# Fitting a minibinder to a NUDIX hydrolase

This site on a NUDIX hydrolase mixes nonpolar side chains with acidic and basic ones, many of them on loops. A binder has to cover the greasy patches while offering partners to the charges it displaces from water. The starting design is a 73-residue minibinder. All structures and binding effects described here are predicted, not measured.

Target sequence: MVLRRVRHSAPSGRSSKWTSSRTFSVFCGCEYTATAAPTMGPVSHYCVNCGTPLEPRIVEERELEACPRCPFILWHDPKVVTMVVVVDERGDVVVGRRGIEPGYGLWCLPGGYVNDDEDPADSAMRECREEIGVDVEITGLLGVYHIRKRDAPSMVGIGYRARLRPGEVPAAGSEMLEIATFRADRLPDLVFTSHRQAMRDWLATWEQSALETT

Starting binder: RPLILDEDELKEMLEVLKKYLDENGGDKELLKEAVESFKRSVKNAGIPDPEDFFKEVDSFYNSVMLSVALANS

Modelled complex:
Amino acid sequence: MVLRRVRHSAPSGRSSKWTSSRTFSVFCGCEYTATAAPTMGPVSHYCVNCGTPLEPRIVEERELEACPRCPFILWHDPKVVTMVVVVDERGDVVVGRRGIEPGYGLWCLPGGYVNDDEDPADSAMRECREEIGVDVEITGLLGVYHIRKRDAPSMVGIGYRARLRPGEVPAAGSEMLEIATFRADRLPDLVFTSHRQAMRDWLATWEQSALETT
Amino acid sequence: RPLILDEDELKEMLEVLKKYLDENGGDKELLKEAVESFKRSVKNAGIPDPEDFFKEVDSFYNSVMLSVALANS
């Protein structure tokens, strides 16, 4: 099979950097190099139903990838995660030092992706069991957070308030190097923006409650 | 499943990492692993020009390690 090789000429190359995509198809030295569009990298996605490479399509005023052979559309629904502010009997906040990427060695709240077969509160409790080794009591909703990303699909974070059950002692799960508690006025910087936002909101309500008590 | 950060998130993470390194310079093995993990997160993000992140984190790490070495001599 002889491929047409008119894909690479003077505009900037499809280099090792995808985003510098102004160059030509190179392998066979083909001559029709006057494309206005960048040389595309590898096919981004294939249809899960039939294996056909997906193609751009305008769907509900958005450019999405869709299958040209079957009804499949690659919707960009955000993933849902939980983040849990767990307090002990003293009111100190339980946090974990990450043993996985991203943010290895840095502090985070317990949490993770919500599975499609569980309530988000159940997901939050499961993540605490997995990551900090305890069953927690969810005591309320802290907030819902849009985790906006510039060049990737956004996420939605659900922040929960929780407390340790009596007698429960947190312990690091396989994804944590260490679990620790901190006073509200001595919290470490958390690695993720959404966790820092959730902690600011928690602190605002904690400070209000302390004022009302005194 | 892998959490992929964007460039803005990586900039914020770098600042948290710098503060962590500056505060915890005595655990060299852990700090080196945290730096290497940050570099992998930059690579996984697929940003156009990751070298500035690599240079900045390496420069900061080396500065911290030099300060620790001088304080111990």

Each mutant is made from, and compared with, the template, meaning the best design so far. All changes are to the binder.

## 1. D8→E and M13→F

What happens when D8→E and M13→F enlarge two residues of the first helix?

Predicted binding is much weaker. In the template, D8 forms a salt bridge with target R150, and M13 rests on target P102, G103 and V191. The mutant cannot be placed reliably. A rigid ring may not fit where flexible methionine does, but this pair alone cannot show that.

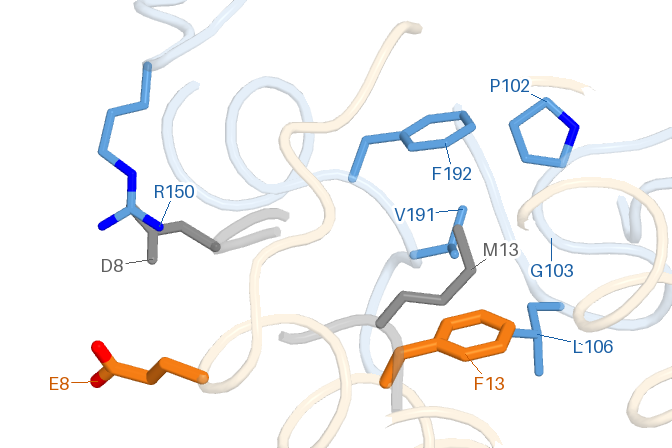
M13→F and D8→E overlaid on the template's pose near target P102, G103, R150 and V191, with old side chains gray, new ones orange and target residues blue. These views use one predicted model apiece and draw its polar contacts as dashes; the discussion ignores those that don't recur across predictions.

## 2. G25→P and R40→K

How does the binder fare with G25→P in a loop and R40→K in the second helix?

Computed binding is about the same. Position 25 has no lasting target contact either way, and lysine keeps arginine's packing and salt bridge with target E101, suggesting that either cation serves.

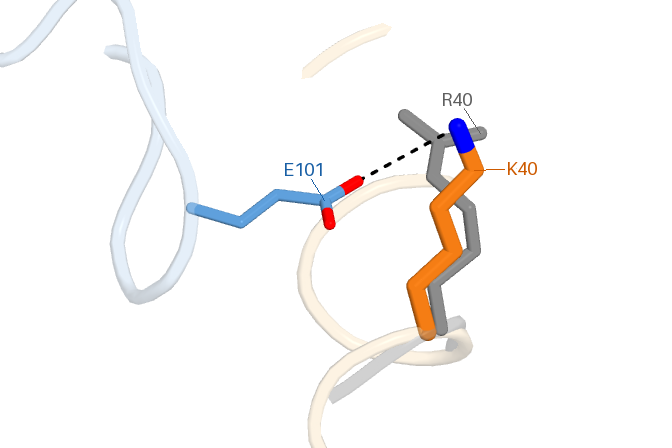
R40→K beside target E101.

## 3. L17→H, E33→Q and D49→S

What follows from combining L17→H, E33→Q and D49→S?

The calculation strongly disfavors this mutant. Helical positions 17 and 33 still meet target L106 and Y104, respectively, and loop position 49 loses only a glancing contact. Polar histidine may suit L106 poorly, and binder Y20 loses its hydrogen bond to target R97, but no single cause is isolated.

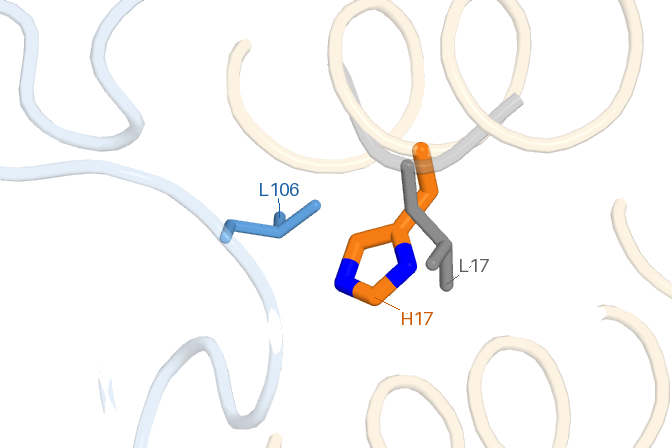
L17→H beside target L106.

## 4. D8→E

What does D8→E do alone?

Predicted binding is essentially unchanged. The salt bridge to target R150 disappears, so it seems dispensable. This points to M13→F as the likely problem in the first mutant.

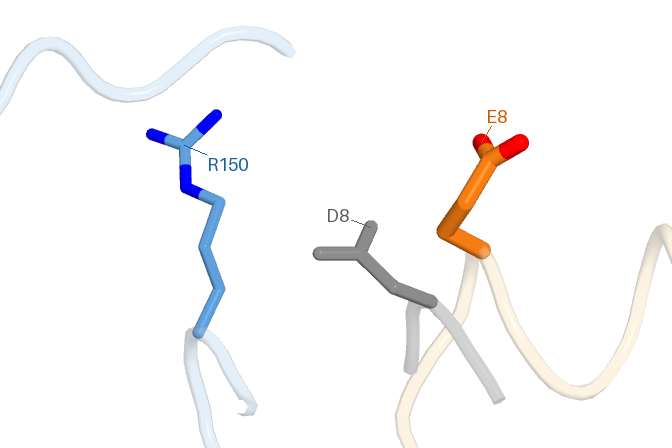
D8→E near target R150.

## 5. L3→M and K19→P

How do L3→M in the opening loop and K19→P in the first helix affect the design?

The mutant is expected to be a far weaker binder, and its placement is uncertain. In the template, L3 nestles against target P102, M155 and F192, while K19 pairs with target D189. Proline removes that charge and may distort the helix, though methionine could also contribute.

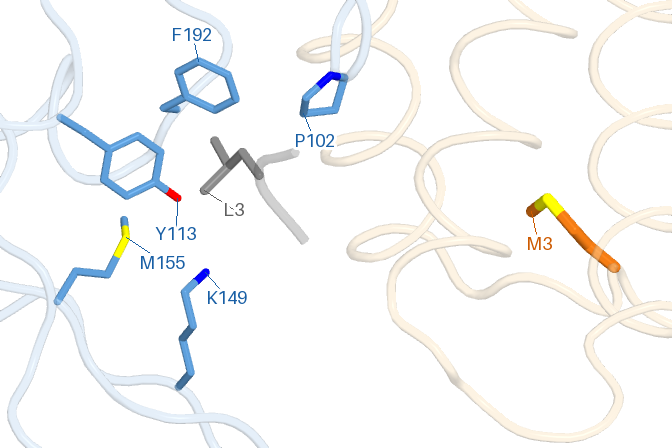
L3→M overlaid on the template's pose near target P102, M155 and F192.

## 6. E12→Q and K19→Q

What if E12→Q and K19→Q neutralize two charges on the first helix?

Computed binding goes down. Q12 hydrogen-bonds to target T193 and R196 but lacks glutamate's salt bridge to R196, and Q19 only grazes lysine's former partner, target D189. At least one of these charge pairs probably matters.

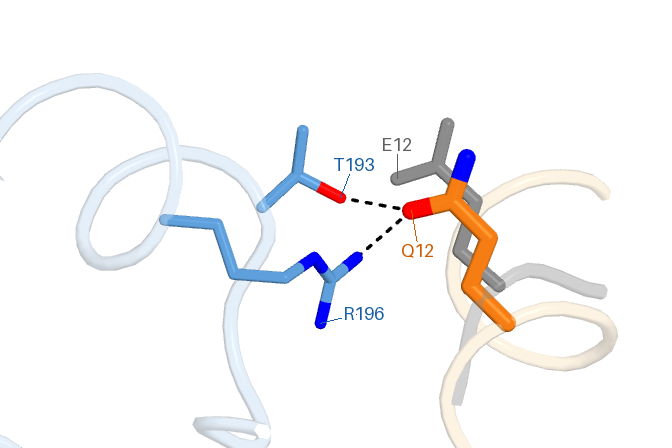
E12→Q near target T193 and R196.

## 7. N44→Q

Does lengthening a second-helix amide through N44→Q make a difference?

The calculation shows no clear preference. Both side chains merely brush target E101.

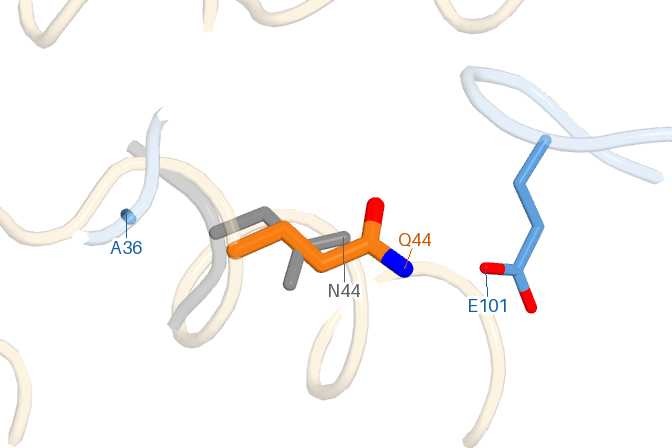
N44→Q with target A36 and E101.

## 8. L30→E

What comes of placing an acid in the second helix with L30→E?

The change is expected to enhance affinity. Leucine only skims target R97, Y104 and L177, whereas glutamate forms a salt bridge with R97, the likely source of the gain. This mutant becomes the template.

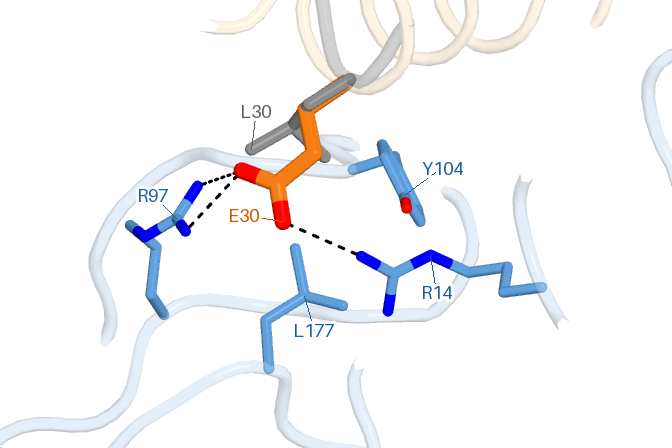
L30→E near target R97, Y104 and L177, with the old binder overlaid on the new pose.

## 9. D6→Q, E36→W and K43→Q

Where do D6→Q, E36→W and K43→Q take the design?

Predicted binding is weaker. Helical positions 36 and 43 stay clear of the target. In the opening loop, Q6 still touches target K149 but loses aspartate's hydrogen bond to the target R150 backbone. The binder shifts, and its I4 loses a backbone hydrogen bond to K149, so a loosened loop may be responsible.

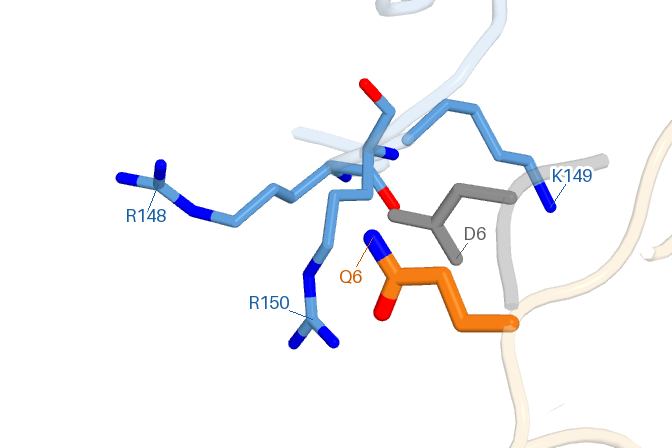
D6→Q near target R148, K149 and R150.

## 10. L3→I and S37→W

What is the effect of L3→I together with S37→W?

Computed binding goes down sharply, and no dependable pose emerges. Isoleucine branches nearer the backbone, which may spoil the fit against target P102, M155 and F192. Alternatively, tryptophan may crowd target E101 and Y104, where the second helix has only a small serine.

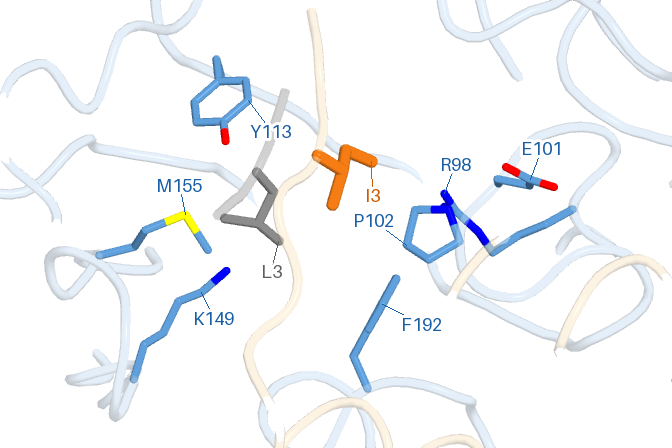
L3→I among target P102, M155 and F192.

## 11. I4→P

How does stiffening the opening loop with I4→P play out?

Expected affinity stays about level. Proline keeps the backbone hydrogen bond to target K149 and, in a shifted pose, adds packing against target K149, P153 and M155. The contacts do not explain why this brings no gain.

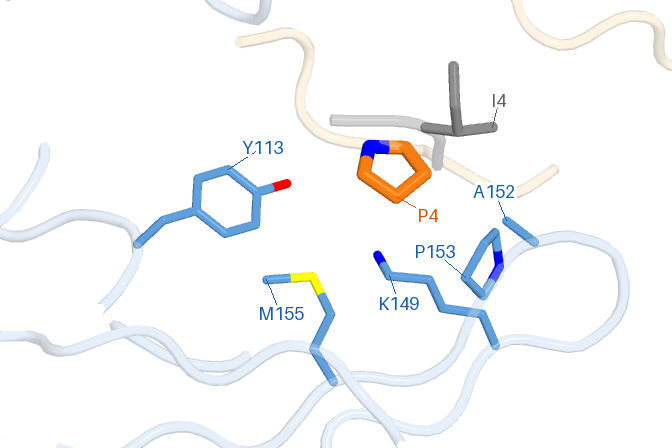
I4→P near target K149, P153 and M155.

## 12. L5→Y

What about an aromatic ring in the same loop, through L5→Y?

Predicted binding hardly moves. Tyrosine lies against target P102 as leucine does. The pose shifts, and packing gained elsewhere may offset packing lost.

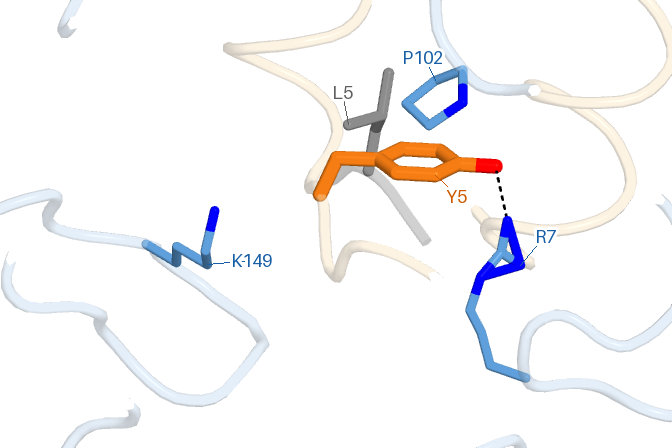
L5→Y near target P102 and K149, with the old binder overlaid on the new pose.

## 13. E9→D and R40→M

How does a mutant carrying E9→D and R40→M compare?

It is disfavored by the calculation. On the first helix, D9 retains the salt bridge to target K149. M40 still touches target E101 but cannot pair with its charge. That loss is a plausible cause, given that lysine is tolerated here, although the shorter acid and a shifted pose may contribute.

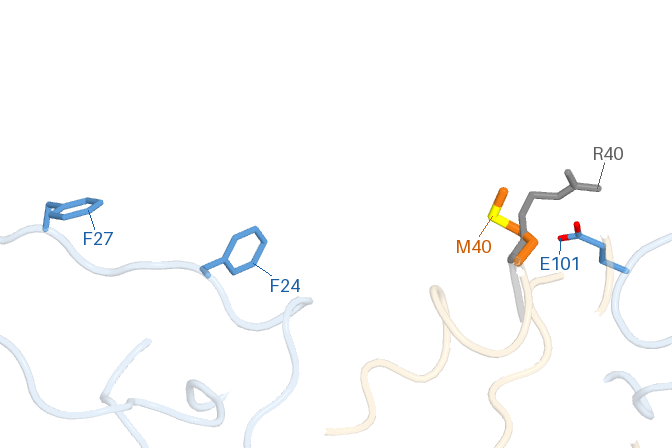
R40→M with target F24, F27 and E101.

## 14. V16→I and E33→K

What results from V16→I in the first helix and E33→K in the second?

Predicted binding is stronger, and both changes enter the template. Isoleucine keeps valine's contacts with target L106 and D189 and also reaches V191. K33 stays against target Y104. As the pose shifts, binder E30 trades its salt bridge with target R97 for a hydrogen bond to Y104. Fuller nonpolar packing may help, but neither change is tested alone.

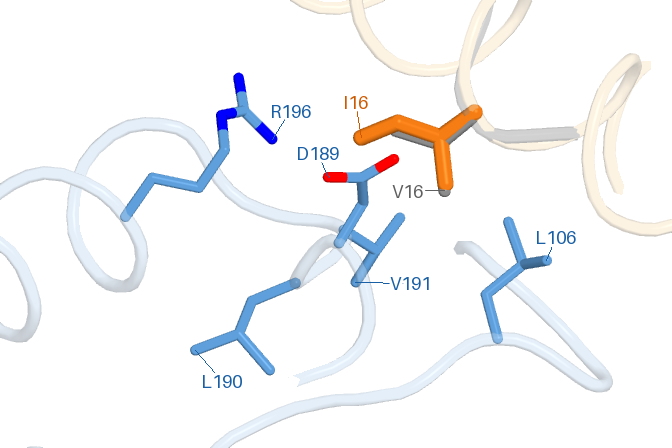
V16→I near target L106, D189 and V191, with the old binder overlaid on the new pose.

## 15. E30→L and K33→F

Suppose E30→L and K33→F make the second helix greasier: what then?

The pair is expected to reduce affinity greatly. F33 meets target Y104 as lysine does, but L30 gives up glutamate's hydrogen bond and packing there, and the binder shifts. This fits the earlier preference for glutamate at position 30, without clearing phenylalanine.

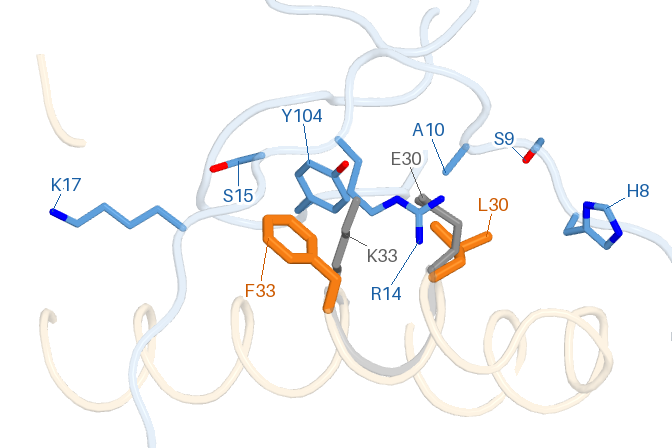
E30→L and K33→F near target R14 and Y104, with the old binder overlaid on the new pose.

## 16. R1→L, E7→Y and A34→M

What do R1→L, E7→Y and A34→M do together?

Computed binding goes up, and all three join the template. At the binder's tip, leucine keeps contact with target Y113 while removing a positive charge near target K79. On the second helix, M34 extends alanine's contact with target Y104 to G105 and L106. Y7 scarcely reaches target R150, and binder E30 returns to target R97. Less repulsion and broader packing are both plausible causes.

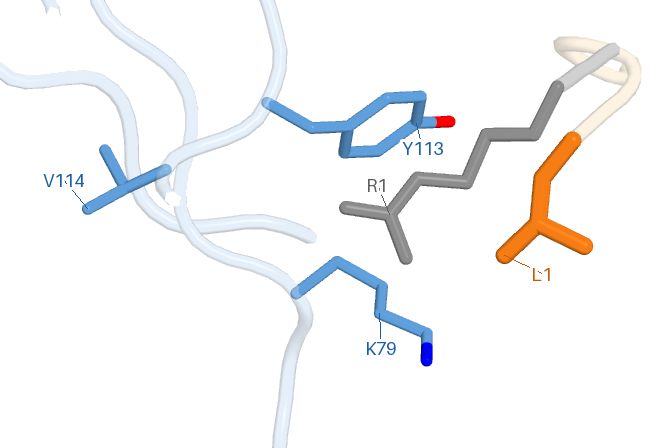
R1→L near target K79, Y113 and V114.

## 17. E12→L, I16→M and K33→D

How does the design respond to E12→L, I16→M and K33→D?

It is expected to be a much weaker binder. L12 cannot form glutamate's salt bridge to target R196. M16 touches target D189 and R196 but leaves L106 and V191, and binder L17 also loses L106. D33 remains against target Y104. The lost charge pair and nonpolar packing may both count.

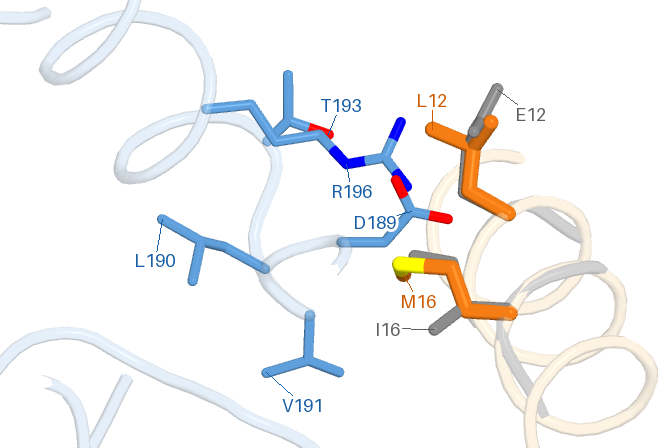
I16→M and E12→L near target D189, V191, T193 and R196, with the old binder overlaid on the new pose.

## What this target wants

The best design is mutant 16, which carries R1→L, E7→Y, V16→I, L30→E, E33→K and A34→M. Its interface is modelled confidently, and its predicted binding is far stronger than the starting design's.

Final binder: LPLILDYDELKEMLEILKKYLDENGGDKEELKKMVESFKRSVKNAGIPDPEDFFKEVDSFYNSVMLSVALANS

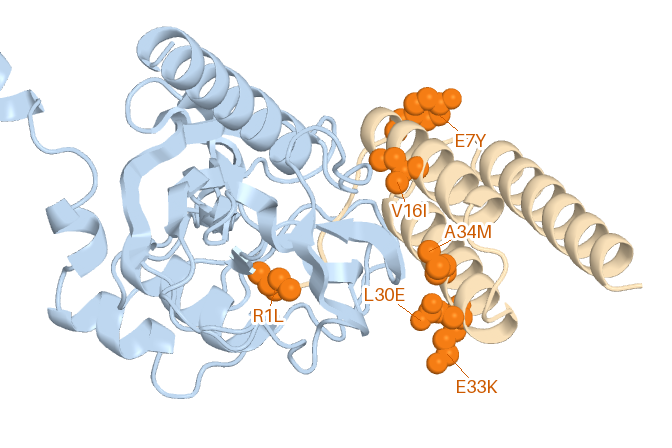
The final complex, with the target pale blue, the binder pale orange and side chains that differ from the start as orange spheres.

The predictions favor aliphatic binder side chains over the target's nonpolar patches: L1 on Y113, L3 on P102, M155 and F192, M13 and I16 around V191, and L17 and M34 on L106. Around these, they favor complementary charges, with binder E9, E12, K19, E30 and R40 facing target K149, R196, D189, R97 and E101, respectively. Binder Y20 also hydrogen-bonds to R97. Only the gain from E30 is isolated by a single change.

The calculations argue against neutralizing those paired charges or placing an aromatic ring at binder position 13. More tentatively, since the changes come in groups, they discourage histidine at 17, proline at 19, bulk at 37 and replacing leucine at 3.